The starting design was a 72-residue minibinder that laid two helices against a universal stress protein from Thermaceae.

Target sequence: MYQRILIPTDSSEPSEKAVRQGCQLARRLGASVSILYVNEPIALTPLVGSETIPHYEEWVREAKAAGEKALERAAQIAREEGVEAQTQLVEGRPVQKILEAAKGHDLIVMGSHGRGGLDRLLLGSVTTGVLHRSPVPVLVVRAV

Starting binder: SEEEKRKEIKILEIIIYILYKIYDILDFIYNYYVEKGSKKAKKIVKTLDRLIVIVQFLRFLAEKRKREVENQ

Predicted starting complex, target first:
């Protein structure tokens, strides 16, 4: 009996399919939805001196914006499915942060790294890590 | 040259795919050693963290170049 569903997203097509399917399930169950984006650390220790790594600053800026866009997109998918979802952006490594968030939920819905053909038996490292240690059931939504 | 643009885009897509696969492998190994928690494992975790960041940066550069070529 699932009442609080956690849906991690990384803005990929597999994760967006997981958001849609998880929200469809939540609507049928009358469950709440929390959408989580984990902003991974991207610290390169800068060299001391007058030189800057211009692409590094662009990367940092884009990484910060990506989490906001991913949550915005996922919230829109939830609204299309008739669900008003909570969104959270946290800093850290995905497996650990997803498992921490899972403590307040009773189901995780997440995508796989699977693709049609050769990738249908493979799971991404985040999904595998969550499955190994999750304190709650995990529903894995295939990308294809 | 449109043919050269298409070839570069395909090469970049292959590079990006490979970098995603390398990331997946490193992240899997990272989480294994984080779970171990020993002093030796903590040193390995620090090294893996840096490698993951480097791979992510390389992927960002490849994706950036791909967008630049697509917009030429």
């Amino acid at each position: 009996m699932y009442q609080r569903i956690l849906i991690p997203t990384d803005s990929s097509e597999p994760s967006e399919k997981a958001v849609r399917q998880g929200c469809q399930l939540a609507r049928r169950l009358g469950a709440s939805v929390s959408i989580l984006y984990v902003n991974e650390p991207i610290a390169l220790t800068p060299l001391v001196g007058s030189e800057t790594i211009p692409h590094y600053e662009e990367w940092v800026r884009e990484a910060k914006a990506a989490g906001e866009k991913a949550l915005e997109r996922a919230a829109q998918i939830a609204r299309e499915e008739g669900v008003e979802a909570q969104t959270q952006l946290v800093e850290g490594r995905p497996v650990q942060k997803i498992l921490e968030a899972a403590k307040g939920h009773d189901l995780i819905v997440m995508g796989s790294h699977g693709r049609g053909g050769l990738d249908r038996l493979l799971l991404g490292s985040v999904t595998t890590g969550v499955l190994h240690r999750s304190p709650v059931p995990v529903l894995v939504v295939r990308a294809v | 040259s449109e043919e050269e643009k298409r070839k570069e885009i395909k090469i970049l897509e292959i590079i990006i795919y490979i970098l995603y696969k390398i990331y997946d492998i490193l992240d899997f190994i990272y989480n294994y050693y984080v779970e171990k928690g020993s002093k030796k494992a903590k040193k390995i975790v620090k090294t893996l963290d840096r490698l993951i960041v480097i791979v992510q940066f390389l992927r960002f550069l490849a994706e950036k170049r791909k967008r630049e070529v697509e917009n030429q």

All structures and binding changes were computed, and none was confirmed by measurement.

On binder helix 1, Y23 and D27 hydrogen-bonded to target E40 and S125, respectively. On helix 2, V53, F57 and F60 gathered around target W59, while binder D49, K64 and R67 formed salt bridges with target R93, E58 and E62. Each mutant was made from the best binder so far, called the template.

## Mutant 1

Set against the starting design, Y17F+D24R was predicted to bind less well. Binder D24 had grazed target S125, while binder Y17 had no stable partner. The mutant could not be placed reliably, so no new contacts explained the decline.

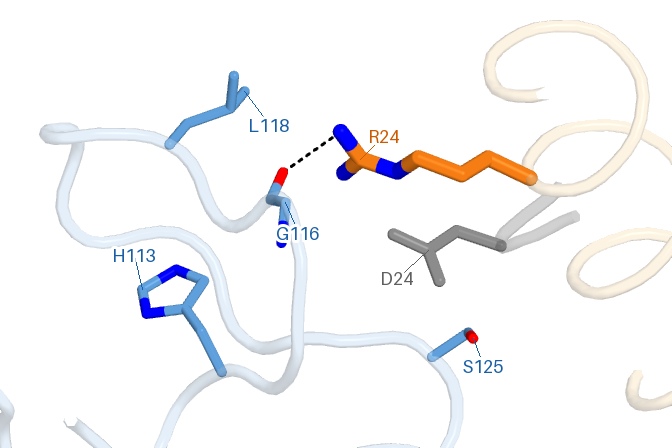
D24R is shown with target H113, G116, L118 and S125, with the old side chain gray, the new one orange and target residues blue. These views use one predicted model apiece and draw its polar contacts as dashes; the text follows the consensus of the predictions, so the two can differ.

## Mutant 2

The binder bearing F28L+V53T+Q56R was predicted to bind better and became the template. Binder L28 packed against target S125 as well as T128. On helix 2, T53 exchanged packing on target L44 for a hydrogen bond to target R93, and binder R56 formed a salt bridge with target E40. The polar pairings may have helped, although no substitution was tested alone.

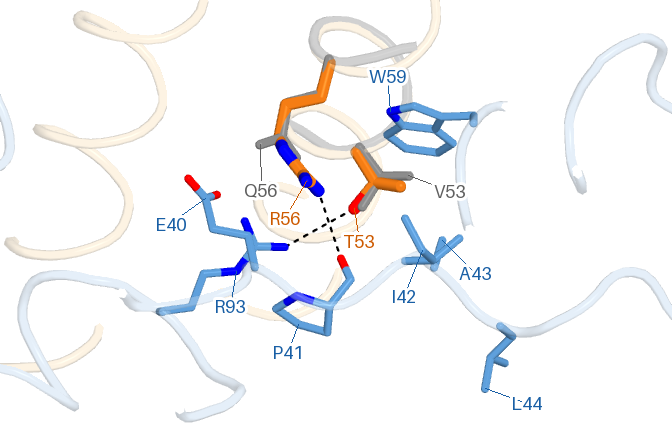
V53T and Q56R are shown with target E40, L44, W59 and R93.

## Mutant 3

When modeled, D27N+T53F appeared to leave binding about the same, and the template was retained. Binder N27 preserved the hydrogen bond to target S125, suggesting that it needed no charge. Binder F53 gained packing on target I53 but lost the hydrogen bond to target R93, possibly an even trade.

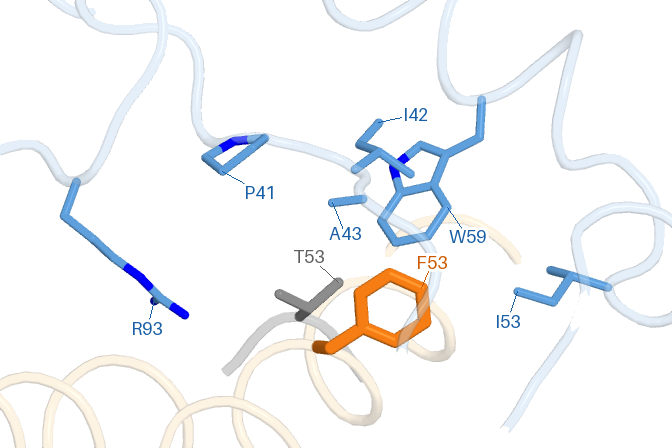
T53F is shown with target I42, I53, W59 and R93.

## Mutant 4

The computed verdict on Y17K+D27W+F60I+L61Y was much weaker binding. In the template, D27 bonded to target S125, binder F60 lay against target W59, and binder L61 touched target H55. No dependable pose emerged, leaving the cause unresolved.

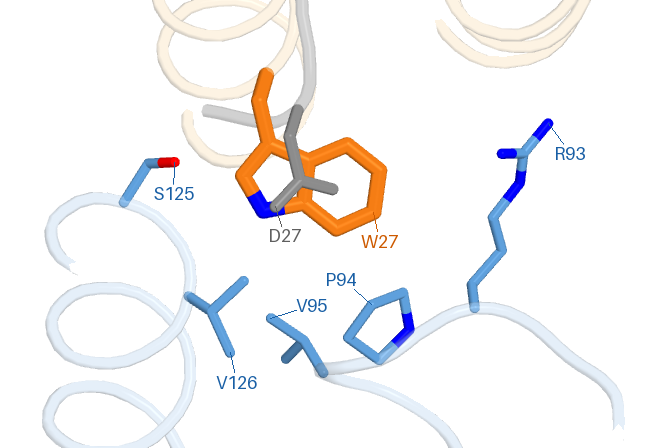
D27W is shown with target R93, V95 and S125.

## Mutant 5

With D27Y+I52E, affinity was expected to fall sharply. Binder I52 had packed against target R93, but the mutant's placement was uncertain. As in mutant 4, a bulky ring at binder position 27 may have fitted poorly beside target S125.

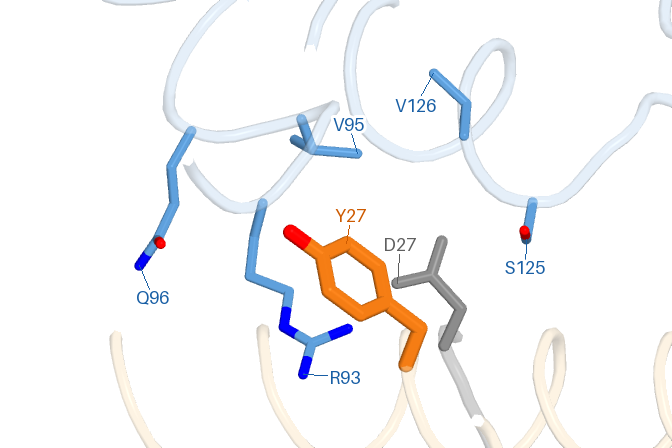
D27Y, overlaid on the template's pose, is shown with target R93, V95 and S125.

## Mutant 6

In the model, L28N+D49Q+R56G+F57H rendered the binder far less adherent. Binder N28 lost the leucine's packing, while Q49 and G56 gave up salt bridges to target R93 and E40. A new hydrogen bond from binder H57 to the backbone of target P54 apparently could not compensate.

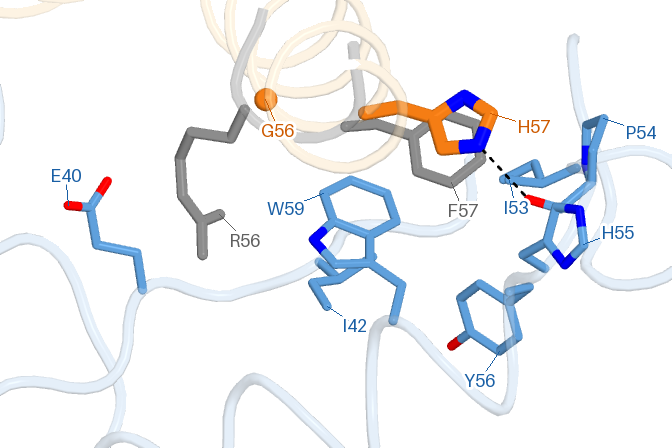
F57H and R56G are shown with target E40, P54 and W59.

## Mutant 7

Compared with the template, D27K+R67F showed inferior predicted binding. Binder K27 left target S125 for a salt bridge with target E40, and binder F67 lost the bridge to target E62. The pose shifted and packing was lost elsewhere, so the new ion pair may have come at the expense of fit.

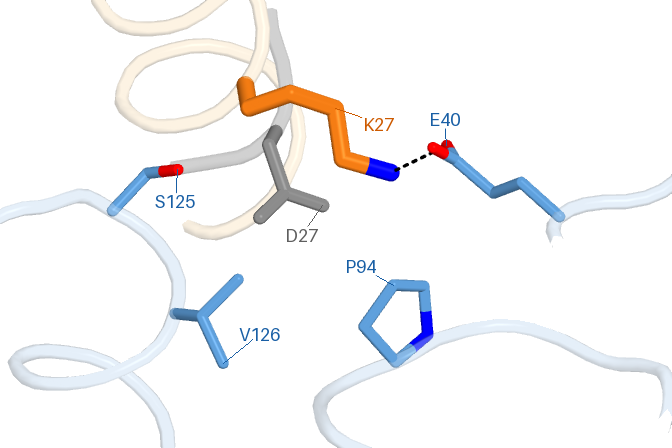
D27K is shown with target E40 and S125.

## Mutant 8

The binder carrying D27N+N31L was predicted to hold the target better and became the template. Binder N27 kept its bond to target S125, while binder L31 packed on target R133 in addition to V95. Leucine plausibly suited the valine and the arginine's hydrocarbon stem, although its effect was not isolated.

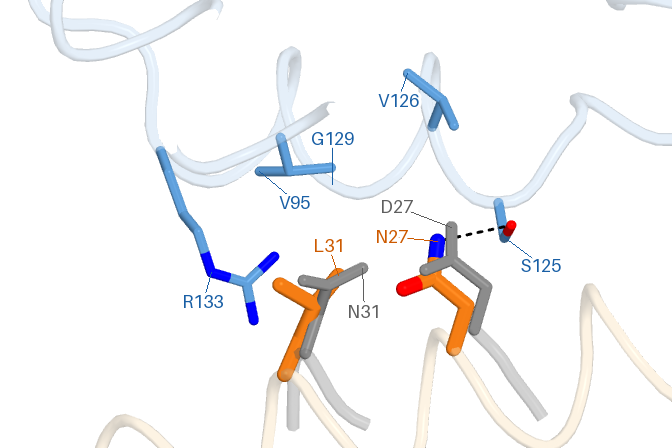
N31L and D27N are shown with target V95, S125 and R133.

## Mutant 9

Modeling Y20M+K64L left binding essentially unaffected, and neither substitution was kept. Binder M20 retained contact with target G116 but not R115. Binder L64 still packed on target H55 and E58 without the lysine's salt bridge, suggesting that this bridge was dispensable here.

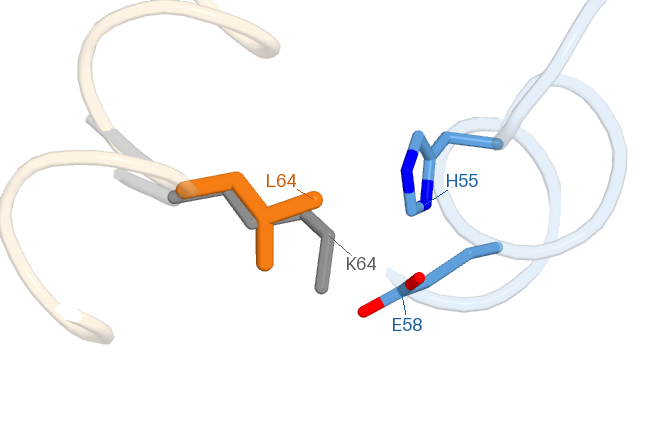
K64L is shown with target H55 and E58.

## Mutant 10

For K21R+V34K+R56L+K66L, the predicted verdict was improved binding, and all four were carried forward. Binder L56 lost the salt bridge to target E40 but kept packing on target E40 and W59, and it removed a positive charge near target R93, perhaps relieving repulsion. Binder R21 traded a bridge to target D119 for a hydrogen bond to the backbone of target G116. Binder K34 only brushed target Q96, and binder L66 made no lasting contact.

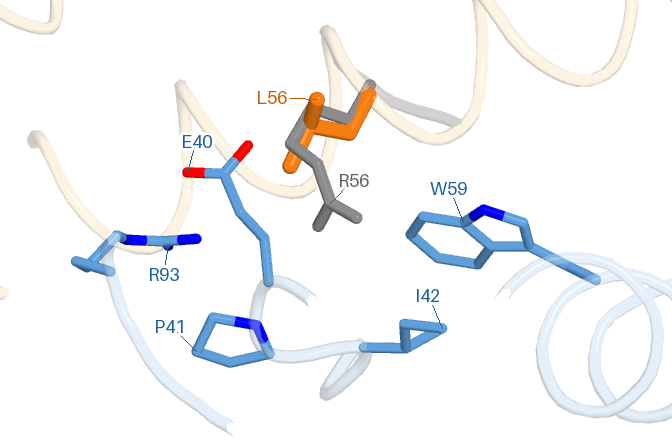
R56L is shown with target E40, W59 and R93.

## Mutant 11

With Y20R+L28K+K34E+L56W, affinity was expected to decrease. Binder R20 brought like charge near target R115, while binder K28 and W56 lost packing on target T128 and W59, respectively. These costs presumably outweighed a new salt bridge from binder E34 to target R133.

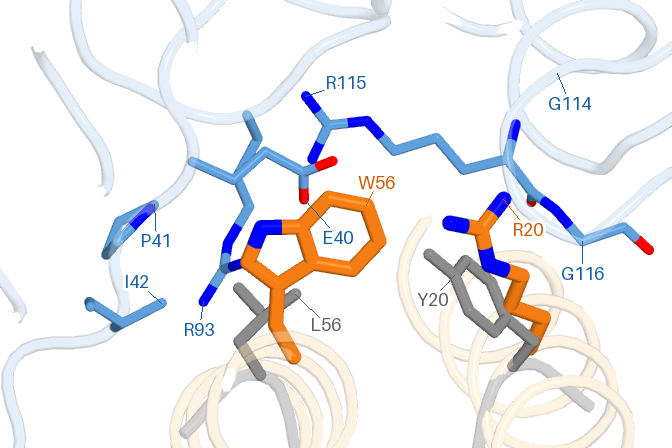
L56W and Y20R are shown with target E40, R93 and R115.

## Mutant 12

D24S+L28F+F57Y made the modeled binder much less sticky. The shorter binder S24 lost the aspartate's hydrogen bonds to target S125, and binder F28 no longer packed on target S125 or T128. Binder Y57 bonded to the backbone of target P54, but the loosening of helix 1 may have mattered more.

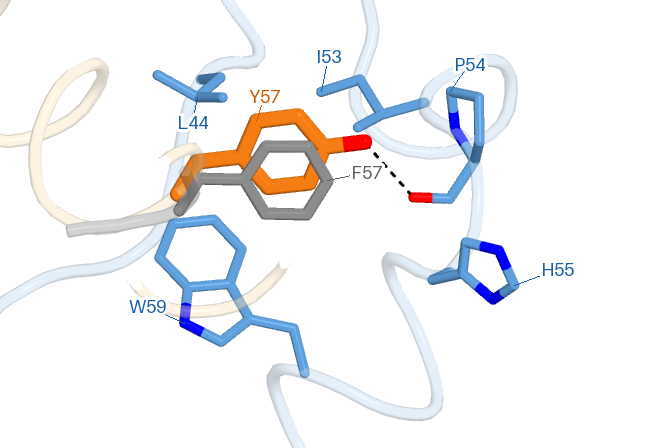
F57Y is shown with target I53, P54 and W59.

## Mutant 13

Against the template, I22L+L31Y+T53V was computed to bind less well. Binder Y31 bonded to the backbone of target Q96 but lost packing on target R133. Binder V53 lacked the hydroxyl that had bonded to target R93. Either loss could have contributed, whereas binder position 22 made no steady contact in either form.

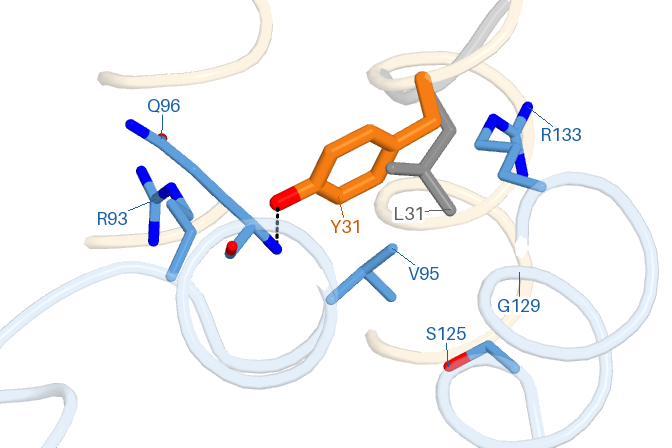
L31Y is shown with target V95, Q96 and R133.

## Mutant 14

The binder bearing Y17Q+E63Q was predicted to stick about as well as the template, which was retained. Binder Q17 only skimmed target L118, where tyrosine had packed, and binder Q63 gave up a salt bridge to target R115. Both contacts therefore seemed peripheral.

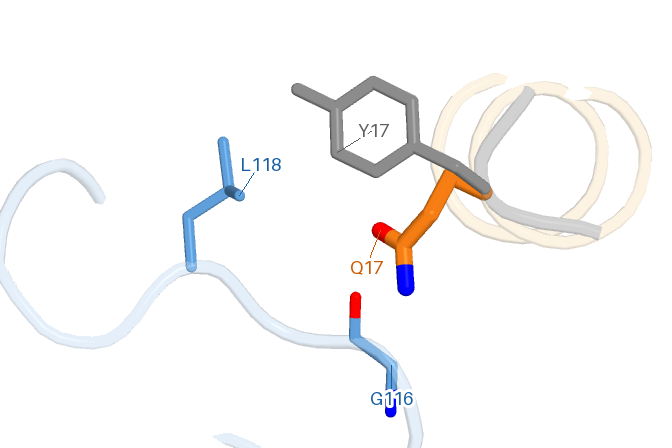
Y17Q is shown with target G116 and L118.

## Mutant 15

When modeled, E35M+L61F appeared to impair binding. The uncharged binder M35 lost the salt bridge and packing with target R133. Binder F61 met target W59 instead of H55, while binder L56 lost its contact with that tryptophan. The missing charge, the rearranged packing or both may have been responsible.

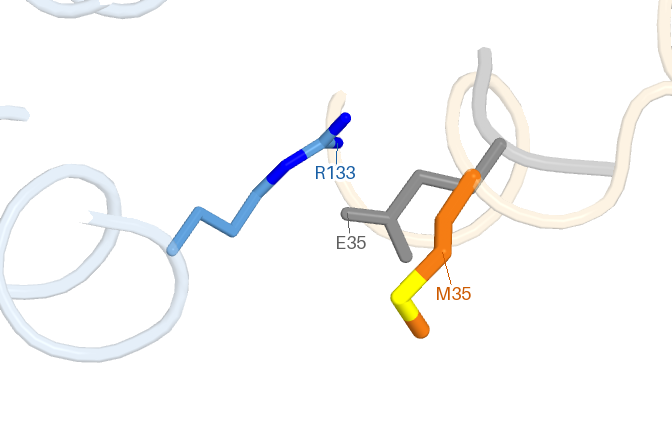
E35M is shown with target R133.

## Mutant 16

The computed verdict on Y23T+L31Y+T53A+R59K was greatly worsened binding. The smaller binder T23 no longer reached target E40, and binder A53 let go of target W59 and R93. Binder Y31 again lost packing on target R133. Binder K59 avoided the like charge of target R115, apparently too small a benefit to offset these losses.

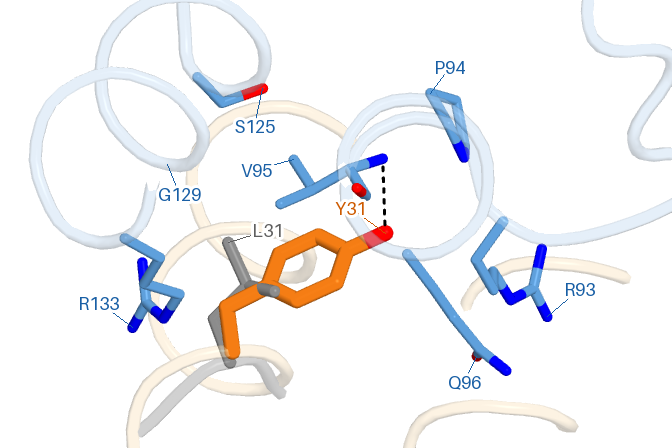
L31Y is shown with target V95, G129 and R133.

## Mutant 17

With L28Y+D49E+I54W, affinity was expected to drop. Binder Y28 added a hydrogen bond to the backbone of target L123, and binder W54 reached target L44. However, binder E49 lost its hold on target R93, and the hydrogen bond from binder T53 went too. Since the charge was conserved, side-chain length may have mattered at position 49.

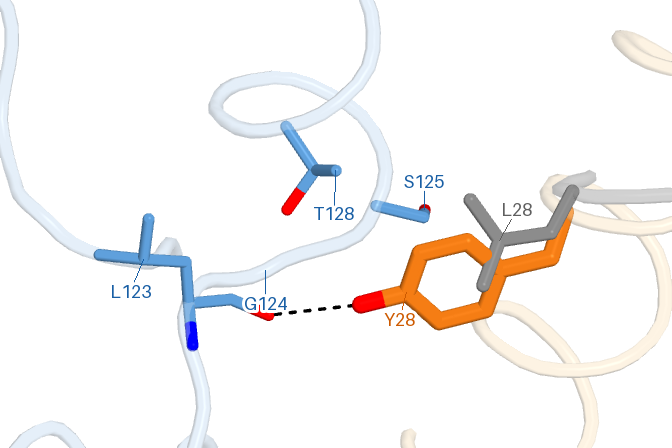
L28Y is shown with target L123, S125 and T128.

## Mutant 18

Y20N+L31N+T53F+L56T rendered the binder far less adherent in the prediction. Binder N20, N31 and T56 surrendered packing on target R115, R133 and E40, respectively. Binder F53 found hydrophobic neighbors but lost the bond to target R93. Because T53F had been tolerated in mutant 3, the small polar replacements seemed likelier causes.

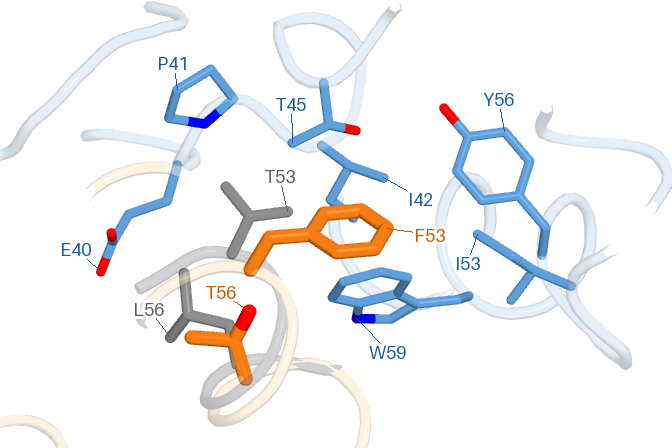
T53F and L56T are shown with target E40, I42, Y56 and W59.

## The final design

Mutant 10 was the best design overall, with far better predicted binding than the start. It differed from the start by K21R+D27N+F28L+N31L+V34K+V53T+Q56L+K66L.

Final binder: SEEEKRKEIKILEIIIYILYRIYDILNLIYLYYKEKGSKKAKKIVKTLDRLITIVLFLRFLAEKRLREVENQ

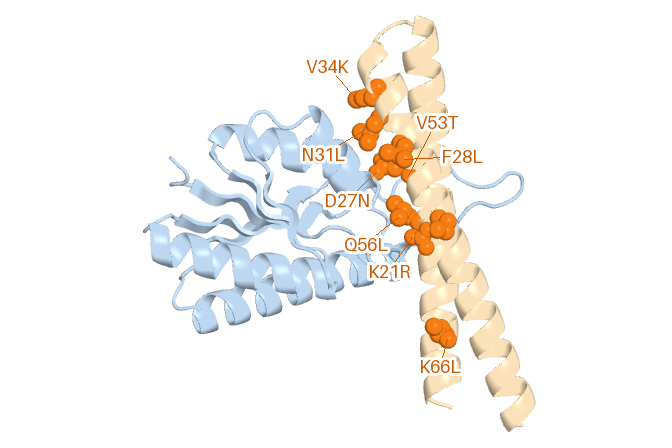
The final complex is shown with the target pale blue, the binder pale orange and side chains that differ from the start as orange spheres.

On binder helix 1, the predictions favored Y23 against target E40, compact hydrogen-bonding residues (D24 and N27) at target S125, leucines at binder positions 28 and 31 against target T128 and V95, and binder E35 opposite target R133. On helix 2, they favored the short acid D49 and the hydroxyl of T53 at target R93, with hydrophobic binder L56, F57 and F60 around target W59.

Because substitutions always came in groups, these preferences remained inferences. The predictions argued against aromatic residues or lysine at binder position 27, polar or aromatic replacements for leucine at 28 and 31, and very small or very bulky residues at 56. They generally favored preserving the hydrogen bonds to target S125 and R93 and the packing around target W59 over gaining new contacts at their expense.